# Antibody Fv variants against a flavin reductase family protein

The target is a flavin reductase family protein from Alphaproteobacteria.

Target sequence: MAQVEIVCEPRFINSHSFRTTMSKFATGVAVLTSLHEGQRFGMTINSLTSVSLDPHQILVCLNQGSATGNAIRSSGRFAVNLLDRDQQDVARSFVGRDAKRFDCTACTTSVAGLPLVEGALAYLVCRVSDILPSGDHDIVIGDVVECWQRDGEPLVFYSGAYGSFESDALRLRACGTSA

Starting Fv, with VH and VL each numbered sequentially: VH: EVQLVESGGGLVQPGGSLRLSCAASGFIFIDYYMNWVRQAPGKGLEWVGEILTKPNDYTTHYAESVKGRFTISRDDSKNSLYLQMNSLKTEDTAVYYCARDEGNTNLAYIPDYDMNPWGQGTTVTVSS VL: DIVMTQTPLSLSVTPGQPASISCKSSQSVQSDSGRNLLNWVLQKPGQSPQRLIYEVSNRSSGVPDRFSGSGSGTDFTLKISRVEAEDVGVYYCMQSKKGLTFGQGTKLEIK

In silico complex, binder last:
């Protein structure tokens, strides 16, 4: 008689289980910005991925039909503004209806005129290389043409909540072991 | 598990005042717009108003039928939503529900723990 | 204001047969993020409302797969592939782009 090995049955996939499962993948938080016909566009995302080291490429994923996504398609340019641990309110101001967006968020401008979120930890300025539809989203691949970063700690998103990152080295210094 | 529990309903005379409360748990309250919805006896659902979140300066919007008489507020430290009802009329008689809205949480990978973003309701009767 | 119009307002269905409810919005329910904020809410007799479908086509957890939502633009449809006795109640379409506004409701009864 063959020995029966107990195998956990696959869980059903649905919108709830997918979103809950993906919530266990901790991410940074960014504001995606663009400029089209003199109007600034922006939205908070966490769908950033590094794609290539040569050429320097990243991707972001956007719902089809978003105002920012449409501006990016039309202009061929965008910036990714990586948020600092203290910029939760910035992240929240670039989502939802009636959001203040640029009305409450100071920006500088890139060489190409794109809005860059003041106080961000880093930014990537991109020229669109390709836009690939996938399901209900577009994958936007960008060639990085300008970047900048500073020392600081990132804004982190995990299990539906904003938080921060602490490395073991930083935690040890905060406890006074490096004094 | 998401829970919304309304309280404060009761019998009040026309022209009177009443304050409803909604206690929320099981989700990050500060990230969600909150709404009041009512249902008069034998009638359909009617939106009363909403309150947005801190990044929106807690902006409120109201149905025309209650504008100027009702005030919505929230206390994010207590995960609580309130409805202050003044100058009550018999037509305000209804079951009042609090309801969670989409809000400003549109990042990918937001858990959806909420199977029913509606409370059980609290009954307000405006009668002389 | 976004006006939601449902048809029919009343529906009498033999058990096991399909049902279909139409909802039209006076303007787009698509948010700036590209999401279509159209929901279906069921209120069973004597109960509070419960969310059935969100963002046009996504069933809430615990909702049977005989319920399906579809649509785009301003035209949306809820379908029940095989109506069961437990499906009786009032079905509301609801937009959540600008406040929460509801259709008039469709009362589903078993014939």

All structures and binding changes here come from computer evaluation of predicted interfaces, and none is measured.

## VL S96R

Would VL S96R leave the Fv binding any differently from the starting design?

No, predicted binding is essentially the same. The serine's backbone hydrogen-bonds to target R97, whereas the arginine only grazes that residue, and the salt bridge from VH D101 to target R97 also disappears. The contacts do not explain why these losses cost so little. The starting sequence remains the working design.

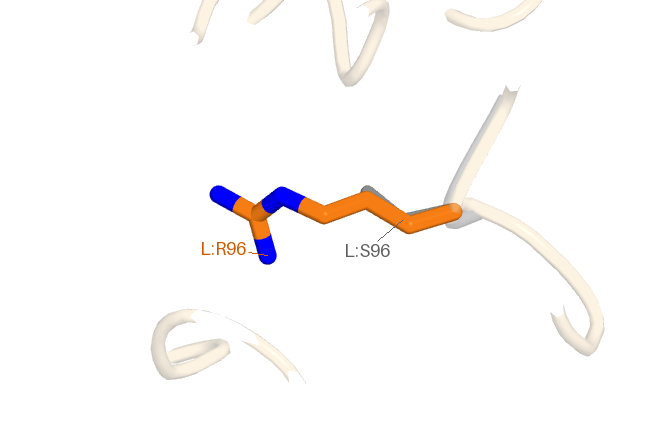
VL S96R, with the old side chain gray and the new one orange; target residues, blue in other close-ups, are too distant to appear. Each close-up shows one of several predicted models, with close polar atoms joined by dashes; some don't hold up in repeat predictions, and the text doesn't count them.

## VH D112T and VL K98Q

Is binding lower or higher after VH D112T and VL K98Q?

Much lower, by prediction. Beforehand, the VH D112 backbone hydrogen-bonds to target H16, and VL K98 brushes target R97. The candidate cannot be placed reliably on the target, so its contacts are unknown and neither mutation can be singled out. Both are dropped.

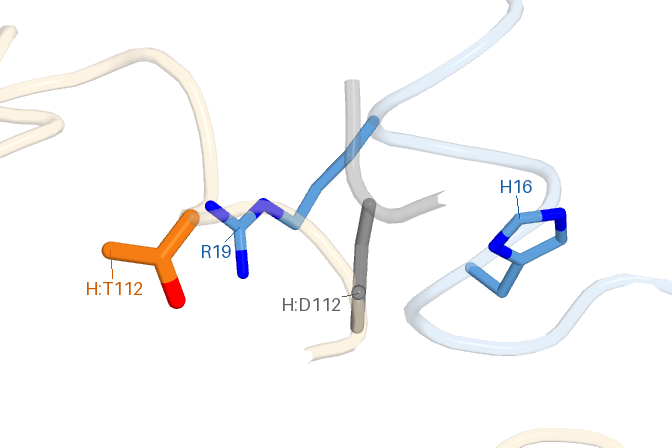
VH D112T beside target H16 and R19, with the candidate laid onto the earlier design's pose.

## VL D32K

Is VL D32K something I'd regret ordering?

Probably, since modelled binding gets far worse. This CDR-L1 aspartate makes a backbone-to-backbone hydrogen bond with target A67 and a salt bridge with target R101. With lysine, no dependable binding arrangement emerges, plausibly because the reversed charge repels that arginine. The aspartate stays.

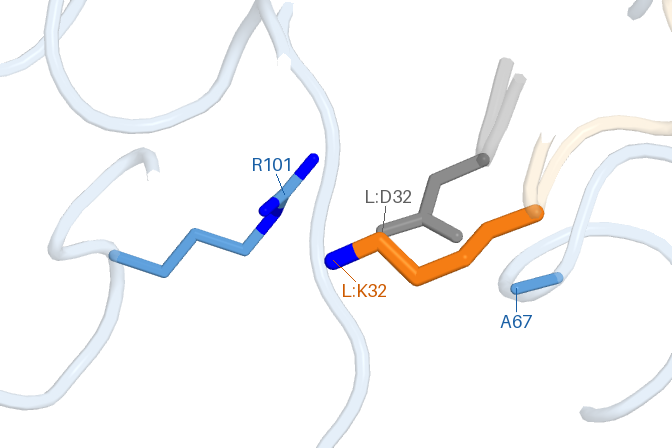
VL D32K with target A67 and R101, superimposed on the earlier design's pose.

## VH D101E and VL R35K

True or false: VH D101E with VL R35K would boost affinity?

True, predicted affinity goes up. The longer glutamate in CDR-H3 keeps the salt bridge to target R97. In CDR-L1, an arginine that skims target N63 becomes a lysine near the like-charged target R19. Elsewhere, VH N106 settles against target M43, while VH D112 loses its backbone hydrogen bond to target H16.

Better reach and added packing may outweigh the drawbacks, but neither mutation can take the credit alone. Both enter the working design.

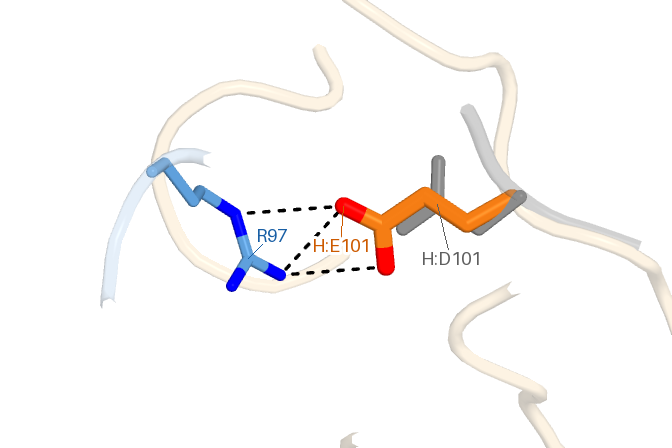
VH D101E with target R97.

## VL K35H

Would VL K35H make the Fv bind any differently from the working design?

Yes, it is predicted to bind more weakly. Histidine replaces the lysine's positive charge near target R19 with a hydrogen bond and packing against target N63. That looks like a good trade, so the contacts leave the decline unexplained. Lysine is retained.

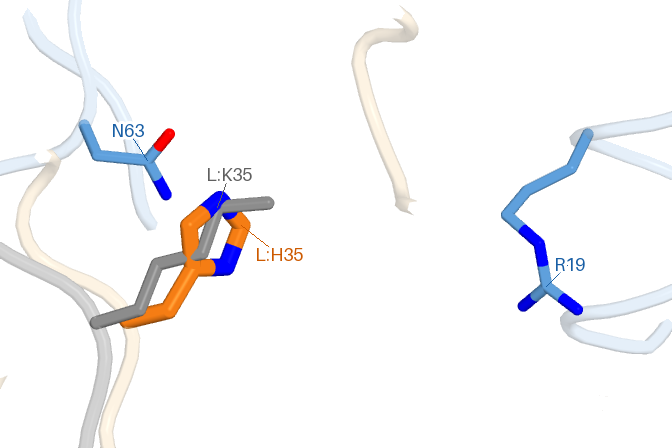
VL K35H with target R19 and N63.

## VH D114T

Does binding fall or rise after VH D114T?

It falls in the prediction. This CDR-H3 aspartate hydrogen-bonds to target H16 and rests against it, while threonine makes no lasting target contact. VH Y33 and P111 also lose packing on target R97 and S159, respectively. New contacts with target V95, G96 and K100 apparently fail to compensate, and the candidate is set aside.

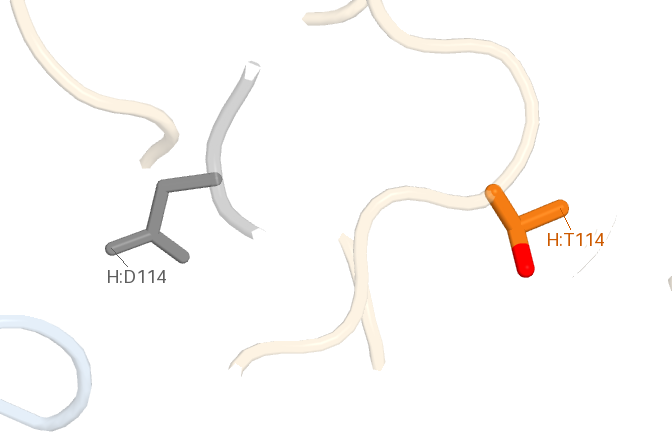
VH D114T, with the old binder laid onto the new pose and no target residue near enough to draw.

## VH D114M

Would I regret ordering VH D114M, as far as binding goes?

Probably, as computed binding gets worse. Methionine also fails to hold target H16. The VL E55 salt bridge to target R19 goes too, although VH I110 gains a backbone hydrogen bond to that arginine and VL K35 no longer sits close to it. Both replacements suggest that a short, acidic hydrogen-bond acceptor suits the target histidine, and VH D114 stays.

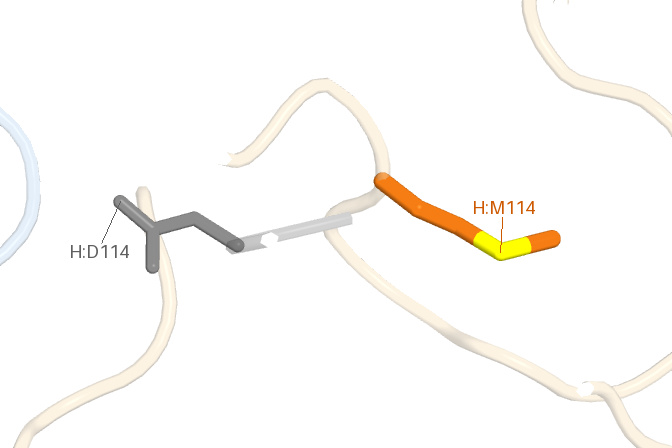
VH D114M, with the old binder overlaid on the new pose and no target residue within drawing range.

## VH N56W

True or false: VH N56W would raise affinity for the target?

False, predicted affinity drops sharply. The CDR-H2 asparagine hydrogen-bonds to the backbone of target D98. Tryptophan instead lies against target S93 and R101, and the Fv shifts, losing VH D114's packing on target H16 and VL E55's salt bridge to target R19. Making room for the bulky ring seems to disturb other parts of the interface. The working design is unchanged.

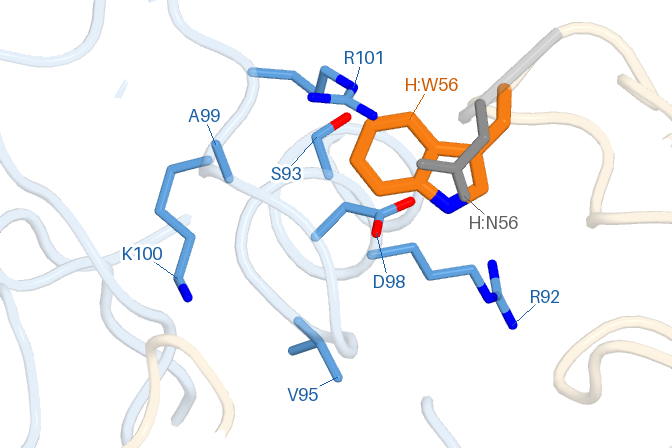
VH N56W among target R92, S93, V95, D98, A99, K100 and R101.

## VL G34R and VL S96T

Would VL G34R plus VL S96T change how the Fv binds?

Yes, modelled binding is weaker. VL G34 only skims target residues N63 to S66, whereas arginine presses against target Q64 and G65. VL S33 gains packing on target N63, but VL D32 loses its backbone hydrogen bond with target A67. In CDR-L3, threonine gives up the serine's faint contact with target R97.

The lost hydrogen bond may matter more than the added packing, though the mutations' effects cannot be separated. Neither is kept.

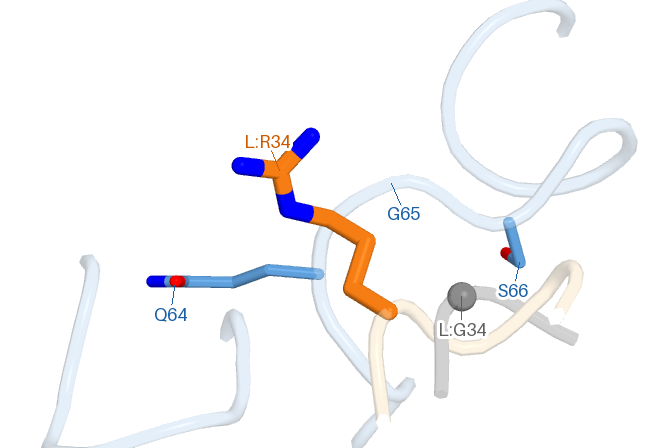
VL G34R with target Q64, G65 and S66.

## VH T105S

Is binding lower or higher after VH T105S?

Neither, as the prediction is essentially the same. Both side chains make only glancing contact with target V95, so the threonine's extra methyl group appears to contribute little. VL K35 is no longer close to the like charge of target R19, without evident benefit. The working design keeps threonine.

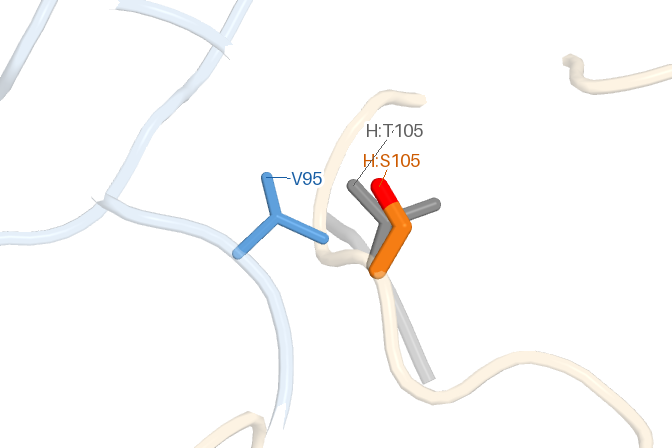
VH T105S with target V95.

## VH L107V

Is VH L107V an order I'd regret?

Probably, because binding is expected to weaken. This CDR-H3 leucine nestles against target T44, I45, N46, F157 and Y162, of which valine reaches only T44 and N46. Its neighbors suffer too: VH N106 leaves target M43, and VH A108 loses its backbone hydrogen bond to target N46. Valine seems too short to fill this largely hydrophobic site, and a regained salt bridge from VL D32 to target R101 does not rescue it. Leucine stays.

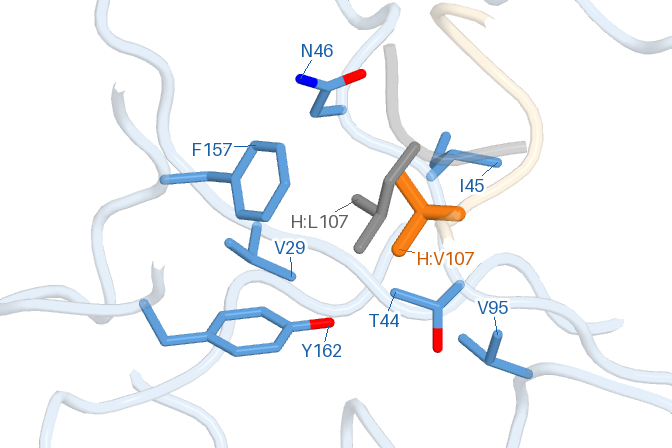
VH L107V with target V29, T44, I45, N46, V95, F157 and Y162.

## VH A108K

True or false: VH A108K would boost affinity?

True, predicted affinity rises greatly. Lysine preserves the alanine's backbone hydrogen bond to target N46 and also reaches target H137, lying against it and hydrogen-bonding to it. VL D32 gains packing on target A67, while VL E55 loses its salt bridge to target R19. The likely benefit is a long side chain with a donor at its tip, which adds a partner while the backbone keeps its own. The mutation joins the working design.

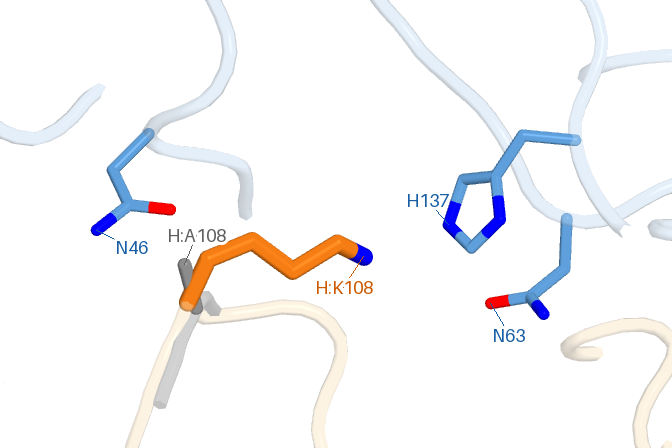
VH A108K with target N46, N63 and H137.

## VH L107R

Would VH L107R leave the Fv binding any differently?

Yes, far more weakly, according to the prediction. Of the leucine's packing partners, arginine keeps only target F157. VH K108 loses its backbone hydrogen bond to target N46, and packing on target R19 and A67 is lost, although the VL E55 salt bridge returns. Taken with valine, this suggests that the site needs both leucine's shape and its nonpolar character. The candidate is dropped.

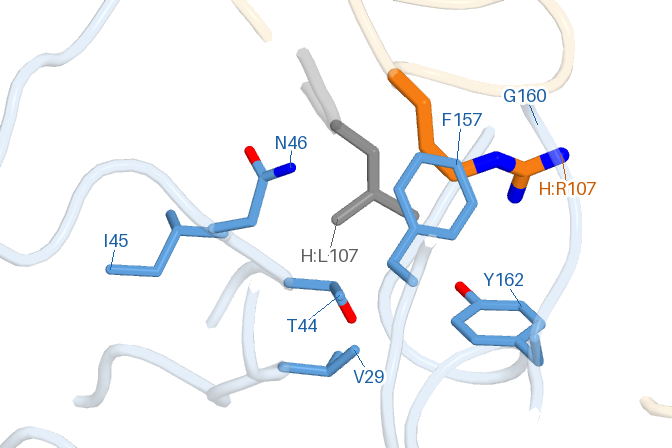
VH L107R with target V29, T44, I45, N46, F157, G160 and Y162.

## VH G103P

Does VH G103P make binding lower or higher?

Higher, as modelled. The glycine has no persistent target contact, whereas proline sits against target V95 and forms a backbone-to-backbone hydrogen bond with target G96. VH I110 gives up its packing on target F157. Proline's ring may both supply nonpolar surface and hold CDR-H3 in a suitable shape. It is carried into the working design.

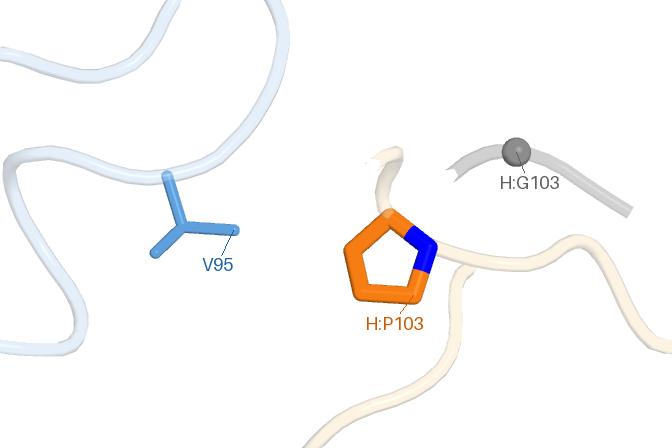
VH G103P with target V95, the old binder laid onto the new pose.

## VH Y33W and VL G34Q

Would I regret ordering VH Y33W together with VL G34Q?

Probably, since predicted binding is far worse. In CDR-H1, tryptophan trades the tyrosine's hydrogen bond to the target R97 backbone for packing on that residue. VL Q34 leans on target Q64 and G65, which glycine only brushes. The backbone hydrogen bond with target G96 passes from VH P103 to VH N104, while VH I110 and P111 lose packing on target G160 and T20, respectively.

The added bulk may unsettle CDR-H3, but either mutation could be responsible. Neither is adopted.

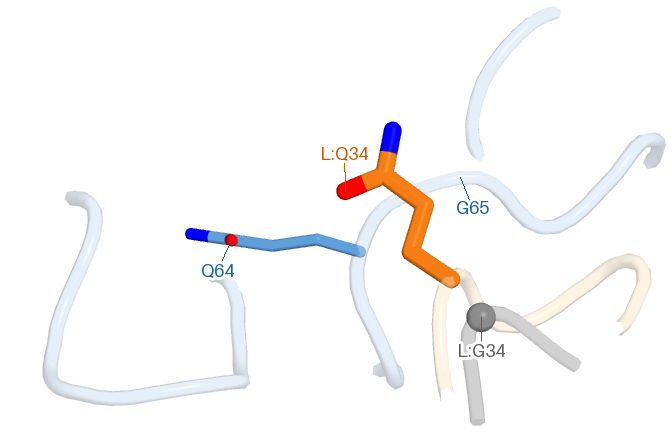
VL G34Q with target Q64 and G65, the old binder laid onto the new pose.

## VH D101E, G103P and A108K with VL R35K

Which candidate ranks highest overall?

It is the working design carrying these mutations, predicted to bind far better than the start and with a confidently modelled interface.

Final sequence: VH: EVQLVESGGGLVQPGGSLRLSCAASGFIFIDYYMNWVRQAPGKGLEWVGEILTKPNDYTTHYAESVKGRFTISRDDSKNSLYLQMNSLKTEDTAVYYCAREEPNTNLKYIPDYDMNPWGQGTTVTVSS VL: DIVMTQTPLSLSVTPGQPASISCKSSQSVQSDSGKNLLNWVLQKPGQSPQRLIYEVSNRSSGVPDRFSGSGSGTDFTLKISRVEAEDVGVYYCMQSKKGLTFGQGTKLEIK

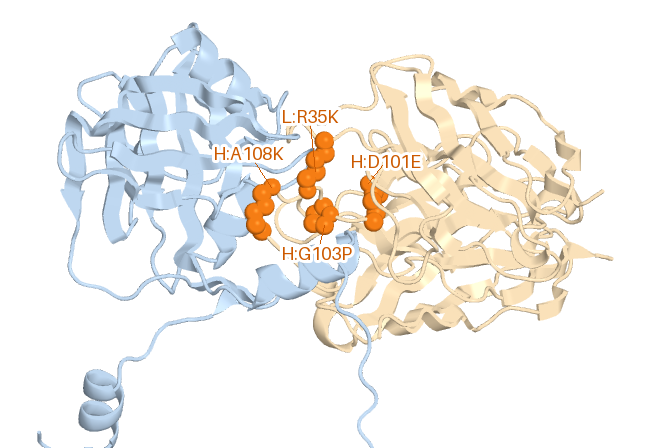
The whole final complex, with the target pale blue, the Fv pale orange and side chains that differ from the start as orange spheres.

## What does this target want from a binder?

The predictions favor a closely fitted CDR-H3. That means leucine at VH 107 against target T44, I45, N46, F157 and Y162, lysine at VH 108 reaching target H137, proline at VH 103 beside target V95 and G96, and aspartate at VH 114 for target H16.

Around this core, the favored design meets basic target residues with acids: VH E50 and E101 pair with target R97, VH D31 with target R92, and VH D57 with target K100. VH E101 is supported as an improvement only together with VL K35. The predictions also prefer aspartate to lysine at VL 32, and a compact hydrogen-bonding asparagine to tryptophan at VH 56.

They disfavor a shorter or charged residue at VH 107, threonine or methionine at VH 114, and histidine at VL 35. Larger residues at VL 34 or VH 33 warrant caution, though they appear only in paired mutations. Overall, new contacts tend to be favored when the existing core packing and backbone hydrogen bonds largely survive.